Reshaping a minibinder for integration host factor subunit beta

The starting design was a helical minibinder of 85 residues, modelled with its first helix lying along a largely hydrophobic surface of bacterial integration host factor subunit beta. Every structure here was computed, and each effect on binding comes from a calculated assessment of the interface, not from an experiment.

Target sequence: MPPRRLKRRQRPLRARRSDMAKPQVVSTDMIIRIAELTGLHQYEVRLVLVSMIQCMMNDLALGKTVHFLSLGKFWLKHVPARKGFNPYRRIPANYPEGFVPKFTWGRRAYEFIRSETRKHLLGQPAPTAR

Starting binder: DHYSLERGKRAILGVLVVLYVGMSFEETAQKFLKEEIKVVHESKSKKEMADKLLKLIEEMKKQVPDELKEGVEILRQTVEMVKNS

Predicted complex (target, then binder):
């Protein structure tokens, strides 16, 4: 009998030529850069990051707020049950009570992104390297 | 021994990965994290590594914003565990 763990081959990268028409950073790129910086093997970096994400997702699923250092916080917004209208079907709709995951940037991270995007995306020159 | 040093290095580097993802946009934090990574790679014993890292961590705590100090304390605790293992 074939092994049950042979489900599928490695997925194709999202970095197909047409998919790369817009600037994007995929997980593999970040893993490579972090591995180079830390000297860890790529598989070690991947394991740490996947485990971190799994812990964060599990904590959110239990209703906890997750603070991720100075980057920001992940939290749940309670949304009460409500009645609405489906405009395409022209019938009443009921939207059940639920929780919507939200992210709020930390102030320093927010300000960093704004400052750097003004520099890099609005054509301000990088400081002259000597 | 050798295996004990290598396990200690991997544990500390794992924490440093998370800290880098979450705080390296802060210039001061990035500087310290890079220096701490270098100490891990260059050290030849757990004692040497722990002593050097604890000095850097003490200075890092003084210079980073308050919201980062909890993460730096987690790093300090990890280093202490490695030192005492």
């Amino acid at each position: 009998m074939p092994p049950r763990r042979l489900k599928r081959r490695q997925r194709p990268l999202r970095a197909r030529r047409s998919d790369m028409a817009k600037p994007q950073v995929v997980s593999t790129d970040m893993i490579i850069r972090i591995a180079e910086l830390t000297g860890l093997h790529q598989y070690e970096v991947r394991l740490v990051l996947v485990s971190m994400i799994q812990c964060m997702m599990n904590d959110l699923a239990l209703g906890k707020t997750v603070h991720f250092l100075s980057l920001g916080k992940f939290w749940l917004k309670h949304v009460p049950a409500r009645k609405g209208f489906n405009p395409y079907r022209r019938i009443p709709a009921n939207y059940p009570e639920g929780f919507v995951p939200k992210f709020t940037w930390g102030r320093r991270a927010y300000e960093f992104i704004r400052s750097e995007t003004r520099k890099h995306l609005l054509g301000q020159p990088a400081p002259t390297a000597r | 021994d050798h295996y004990s040093l290598e396990r200690g290095k991997r544990a500390i580097l794992g924490v440093l990965v998370v800290l880098y993802v979450g705080m390296s946009f802060e210039e001061t934090a990035q500087k310290f994290l890079k220096e701490e990574i270098k100490v891990v790679h260059e050290s030849k014993s757990k004692k040497e590594m722990a002593d050097k890292l604890l000095k850097l961590i003490e200075e890092m705590k003084k210079q980073v914003p308050d919201e980062l100090k909890e993460g730096v304390e987690i790093l300090r605790q990890t280093v202490e565990m490695v030192k005492n293992s």

In helix 1, the binder's L13 and V17 through V21 met the target's I34, L37, L40, V48, L49, M52, F68 and L69, while its R10 formed a salt bridge with the target's E44. Helix 2 leaned on the target's L37 and T38. The loop after helix 1 and the start of helix 4 gathered around the target's L69, S70 and R108. Each variant was built on the best design so far, the incumbent, and all mutations are in the binder.

1. V21→W + M23→V + P65→W. V21 had rested on the target's F68, M23 on its L69 and P65 on its R108. By the model, this variant was far less likely to bind than the start. No reliable pose emerged. Two large tryptophans may have crowded sites fitted to compact residues, though the mutations cannot be judged separately.

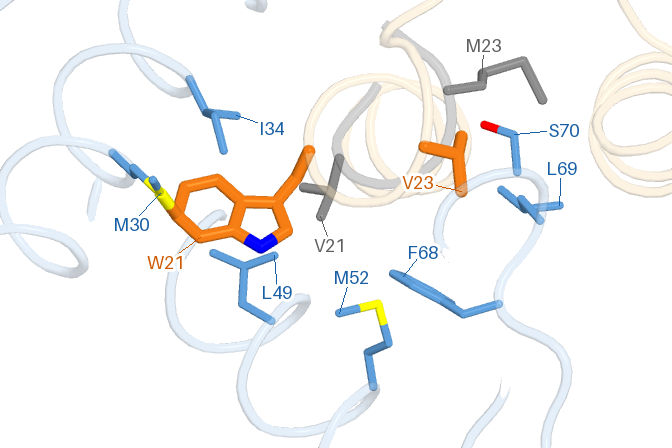
V21→W and M23→V near the target's F68 and L69, with old side chains gray, new ones orange and target residues blue, as in all the close-ups. Dashes in these pictures mark polar contacts in a single prediction; only those that persist from model to model count as bonds in the text.

2. F25→H + E26→Q + I37→T. F25 had nestled among the target's S70, R108, A109 and F112, E26 had paired with its R108, and I37 had covered its L37 and T38. The model rated binding less likely. H25 hydrogen-bonded to the target's S70 but left R108, Q26 only grazed that arginine, and T37 kept just the target's T38. Lost charge pairing and hydrophobic cover probably outweighed the new bond.

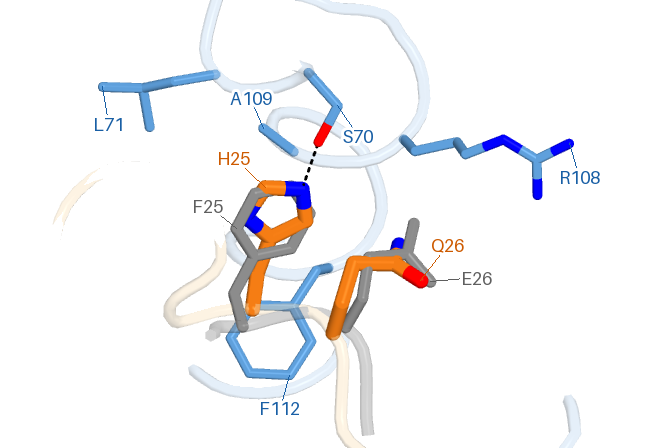
F25→H and E26→Q beside the target's S70, R108, A109 and F112.

3. R10→N + L19→I + I37→T. R10 had supplied the salt bridge to the target's E44, L19 had touched its L69, and I37 had met its L37 and T38. The predicted chance of binding fell sharply, and the binder could not be placed with confidence. Asparagine lacks arginine's reach and charge, which offers one possible explanation.

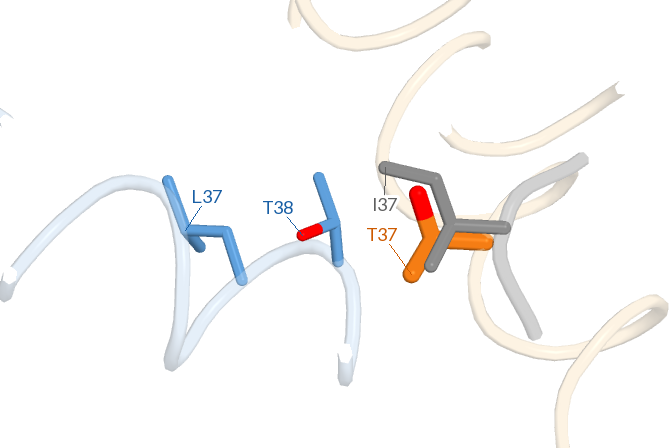
I37→T next to the target's L37 and T38.

4. G14→K + E26→D + L68→N. G14 had scarcely reached the target's V48, E26 had paired with its R108, and L68 had lain against its L69 and S70. This variant was more likely to bind, by the model, and became the incumbent. K14 now rested on the target's V48, and N68 hydrogen-bonded to S70, including its backbone, although D26 only brushed R108. Lysine's long carbon stem may have filled space that glycine left open, while an amide plausibly suited the serine better than leucine had.

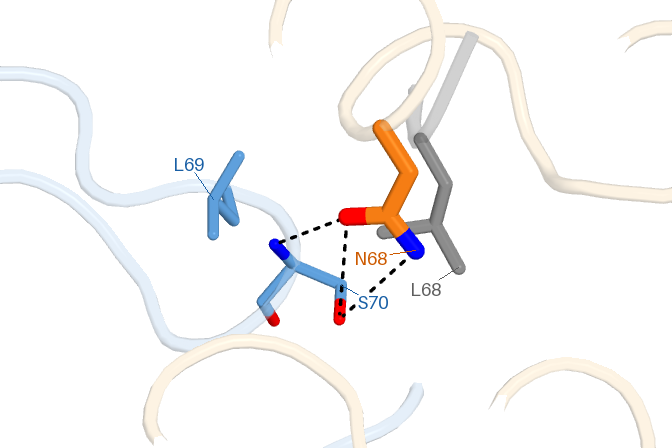
L68→N alongside the target's L69 and S70.

5. A29→V + E67→D. A29 had no lasting contact with the target, and in the incumbent E67 lay against the target's L69 and S70. Binding became more likely in the model, so both mutations were carried forward. D67 formed a salt bridge with the target's R108 and still touched S70, while V29 stayed off the interface. The shorter acid probably placed its charge better, though valine could have acted through the binder's fold.

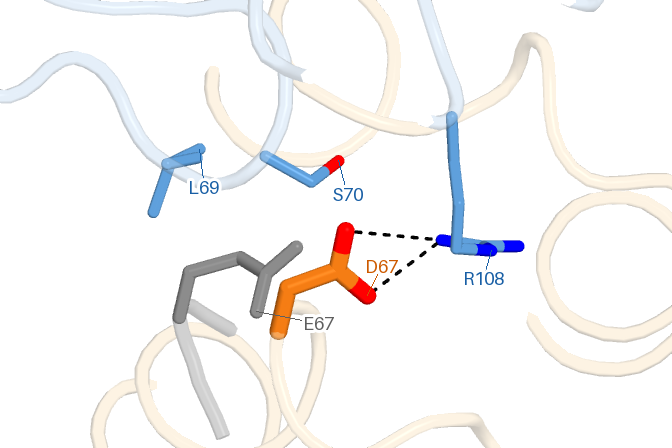
E67→D among the target's L69, S70 and R108.

6. G22→S + F25→Y + D67→S. G22 had made backbone hydrogen bonds with the target's S70 and L71, F25 had sat by its A109 and F112, and D67 had paired with its R108. The model judged the result much less likely to bind. S22 traded those backbone bonds for contact with the target's F68 and L69, Y25 hydrogen-bonded to its S70, and S67 hardly engaged anything. Losing the salt bridge and backbone bonds together was a plausible cause.

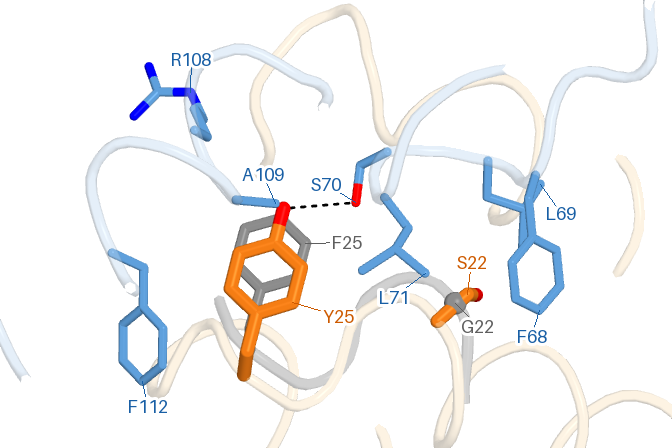
F25→Y and G22→S with the target's F68 through L71, R108, A109 and F112.

7. K14→R + V18→L + K34→L. These residues had touched the target's V48, M52 and L37, respectively. Modelled binding was far less likely, with no trustworthy pose to inspect. The first two mutations look conservative, but each adds bulk to the binding face of helix 1, which may have had little room to spare.

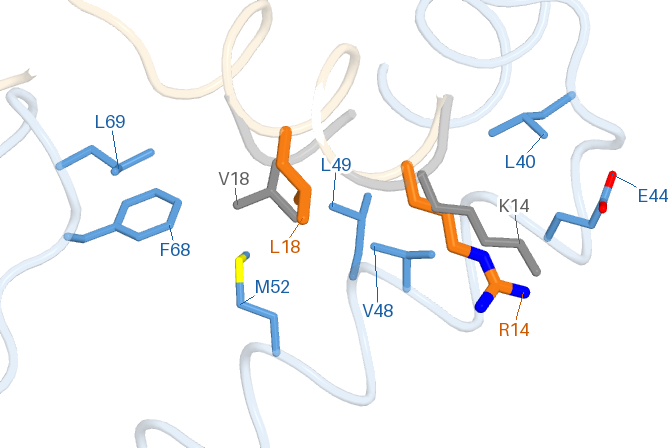
V18→L and K14→R laid onto the earlier design's pose, near the target's E44, V48 and M52.

8. L13→Y + V17→Y + N68→Y. L13 had contacted the target's L40, V17 its I34 and V45, and N68 had hydrogen-bonded to its S70. By the model, the likelihood of binding dropped steeply. The complex had no dependable arrangement, perhaps because three aromatic rings were too much for sites that had held smaller side chains.

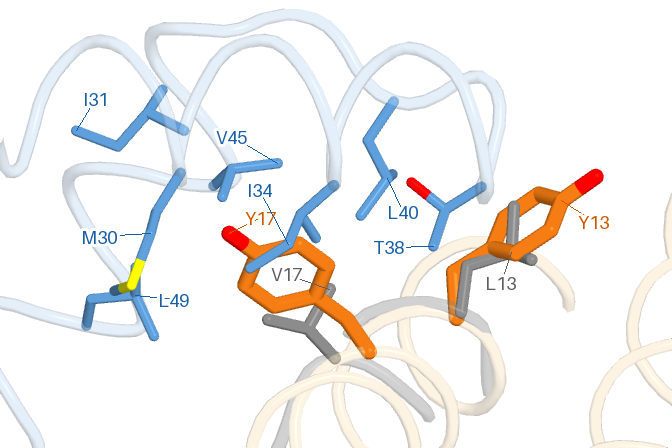
V17→Y and L13→Y superimposed on the earlier design's pose, by the target's I34, L40 and V45.

9. R10→Y + L13→Q + I74→L. R10 had paired with the target's E44, L13 had leaned on its L40, and I74 had just grazed its L69. This combination came out far less likely to bind in the model. Y10 and Q13 both touched the target's L40, Q13 hydrogen-bonded to the backbone of its T38, and L74 made no steady contact. The additions apparently could not replace a salt bridge and a leucine-to-leucine contact.

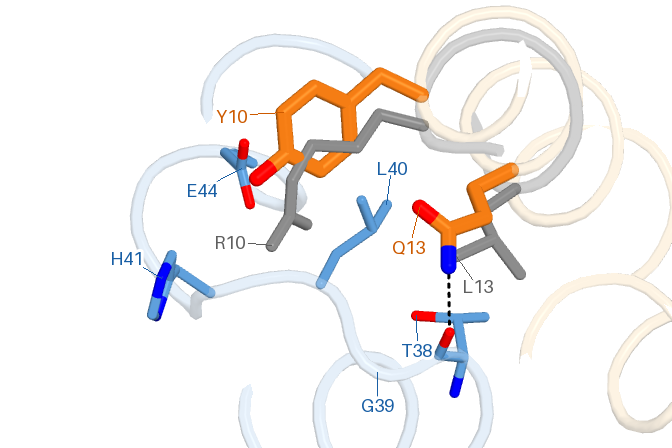
R10→Y and L13→Q around the target's T38, L40 and E44.

10. L13→E + Y20→W + I74→A. L13 had met the target's L40, Y20 had covered its I34 and L37, and I74 had lightly touched its L69. The model made binding much less likely and settled on no convincing pose. A negative charge beside the target's L40 could be costly, as could a wider ring at position 20 or a cavity left inside the binder by alanine.

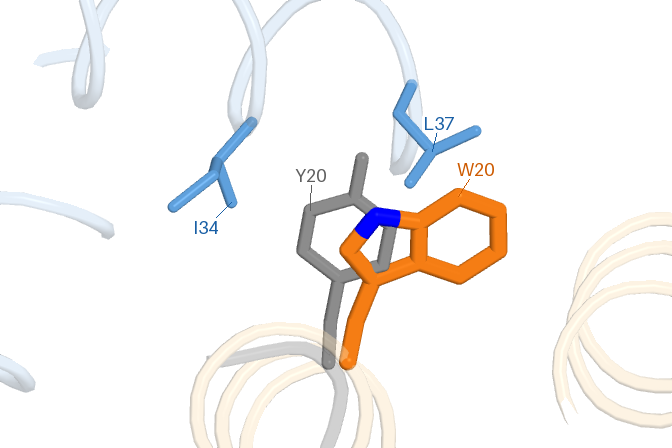
Y20→W laid onto the earlier design's pose, beside the target's I34 and L37.

11. K14→A + H41→N + P65→G. K14 had rested on the target's V48, H41 had hydrogen-bonded to the backbone of its T38, and P65 had touched its R108. Predicted binding was far less likely. N41 preserved the hydrogen bond, but A14 and G65 made only glancing contact, and D67 no longer nestled against the target's R108. The smaller residues probably left gaps, and glycine may have loosened the loop leading to D67.

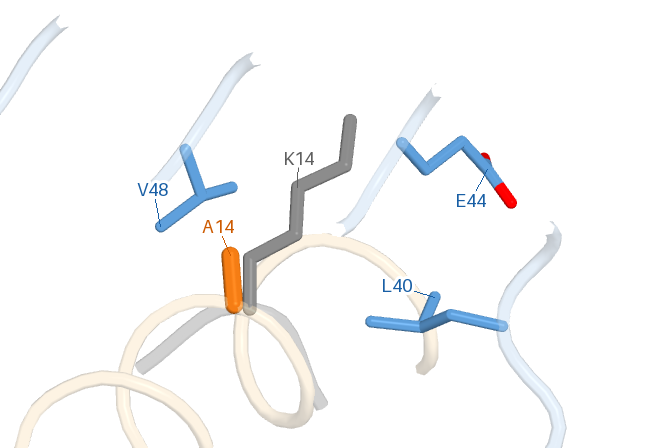
K14→A near the target's L40, E44 and V48.

12. V17→A + G22→I + D67→E. V17 had touched the target's I34 and V45, G22 had bonded to its S70 and L71, and D67 had paired with its R108. The variant was less likely to bind, by the model. A17 made only faint contact, I22 exchanged the backbone bonds for the target's F68 and L69, and E67 lost the salt bridge. That last change reversed what happened in variant 5, supporting the idea that the acid's length mattered.

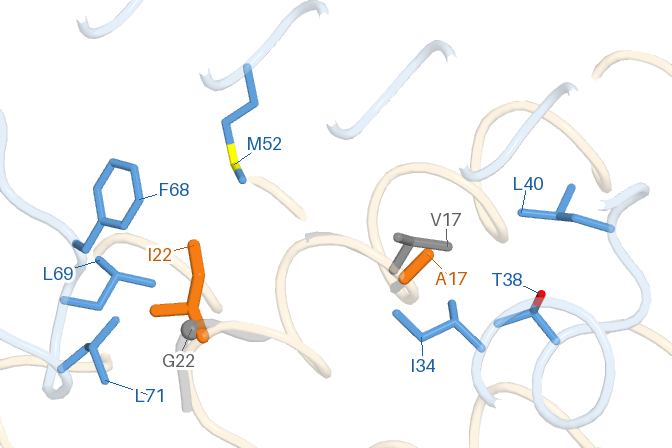
G22→I and V17→A with the target's I34, F68, L69 and L71.

13. L13→M + D26→W + D67→W. L13 had contacted the target's L40, and in the incumbent both D26 and D67 formed salt bridges with its R108. The computed prospect of binding fell a long way, and no credible pose remained. Replacing both of the arginine's acidic partners with bulky, neutral rings seems the likeliest reason.

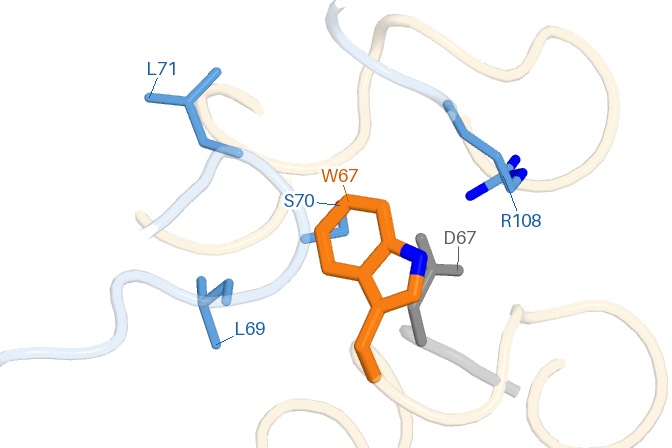
D67→W placed on the earlier design's pose, near the target's S70 and R108.

14. R7→I + S24→G + K61→R. None of these residues had been in steady contact with the target. The model found this variant more likely to bind, and it became the incumbent. The new residues also stayed off the interface, while V17 lost touch with the target's V45 and L19 with its L69. The contacts do not explain the gain.

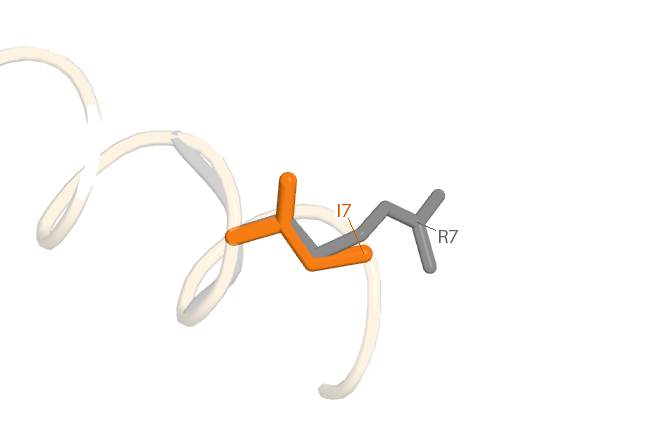
R7→I, with no target residue close enough to be drawn.

15. G22→I + D26→W + P65→E. G22 had bonded to the target's S70 and L71, while D26 had paired with its R108 and P65 had lain against the same arginine. Binding was much less likely by the model, which produced no reliable pose. Variant 12 had kept a pose with I22, so suspicion falls more on the changes around the target's R108.

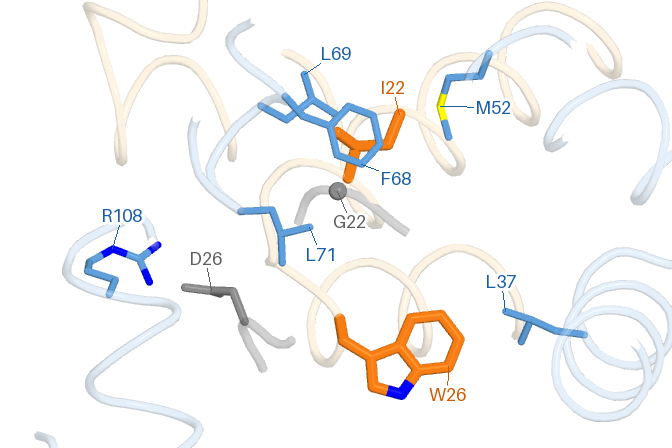
G22→I and D26→W laid onto the earlier design's pose, by the target's F68, L69, L71 and R108.

16. L13→K + I37→L + E70→D. L13 had touched the target's L40, I37 its L37 and T38, and E70 had brushed its L69. The model ranked this variant far less likely to bind. The binder's K13 and L37 kept their predecessors' partners, but D70 made no lasting contact, V18 left the target's F68, and K34 left the target's L37. These modest shifts hardly account for the drop, though a charge beside the target's L40 may have contributed.

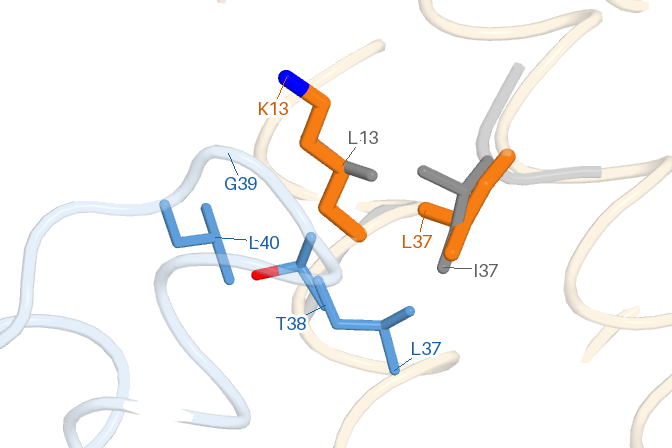
The binder's I37→L and L13→K facing the target's L37 through L40.

17. V17→A + G22→L + F25→Y. V17 had met the target's I34, G22 had bonded to its S70 and L71, and F25 had sat among its S70, R108, A109 and F112. By the model, the variant was about as likely to bind as the incumbent, which stayed. A17 made little contact, L22 lay against the target's F68 and L69, and Y25 hydrogen-bonded to its S70. New contacts may have offset the lost backbone bonds. Variants 6 and 12 had shared some of these changes but also altered D67, hinting that the aspartate mattered in their declines.

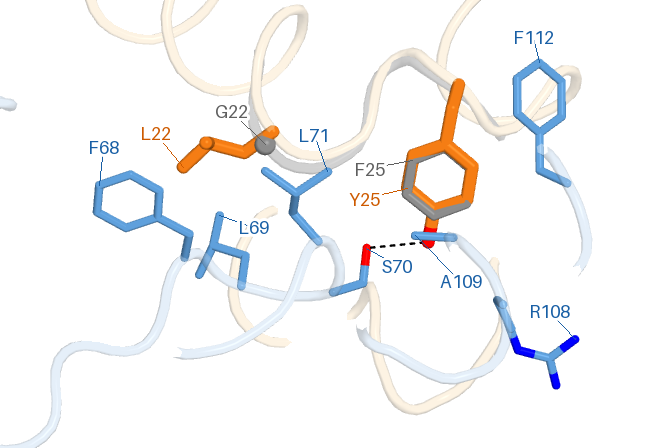
F25→Y and G22→L near the target's F68, L69, S70, R108 and F112.

The best design overall was variant 14, carrying R7→I + G14→K + S24→G + E26→D + A29→V + K61→R + E67→D + L68→N. By the model, it was far more likely to bind than the start, and its interface was predicted with confidence.

Final binder: DHYSLEIGKRAILKVLVVLYVGMGFDETVQKFLKEEIKVVHESKSKKEMADKLLKLIEEMRKQVPDDNKEGVEILRQTVEMVKNS

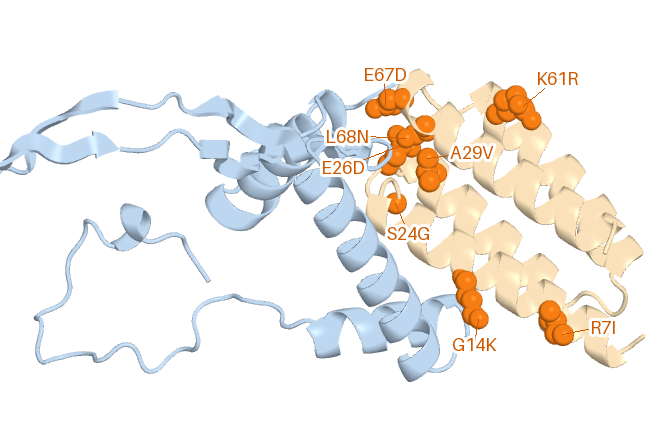
The whole final complex, with the target pale blue, the binder pale orange and side chains that differ from the start as orange spheres.

Since no mutation was tried alone, what this target wants has to be read from patterns. Along its hydrophobic surface, the predictions favor closely fitted binder side chains: L13 against the target's L40, the stem of K14 against V48, valines at 18 and 21 against M52 and F68, Y20 over I34 and L37, and I37 against L37 and T38. At the edge, they favor keeping the binder's R10 for the target's E44 and a hydrogen-bond donor at 41 for the backbone of T38.

Around the target's R108, the predictions favor short acids at binder positions 26 and, especially, 67, with proline at 65. They also favor phenylalanine or possibly tyrosine at 25 beside the target's A109 and F112, and asparagine at 68 for its S70. Glycine at 22 allows backbone hydrogen bonds, although leucine was tolerated there together with A17 and Y25. The changes the predictions argue against are removing the salt bridges, putting polar or charged residues at 13, and forcing large aromatic rings into positions that hold compact side chains.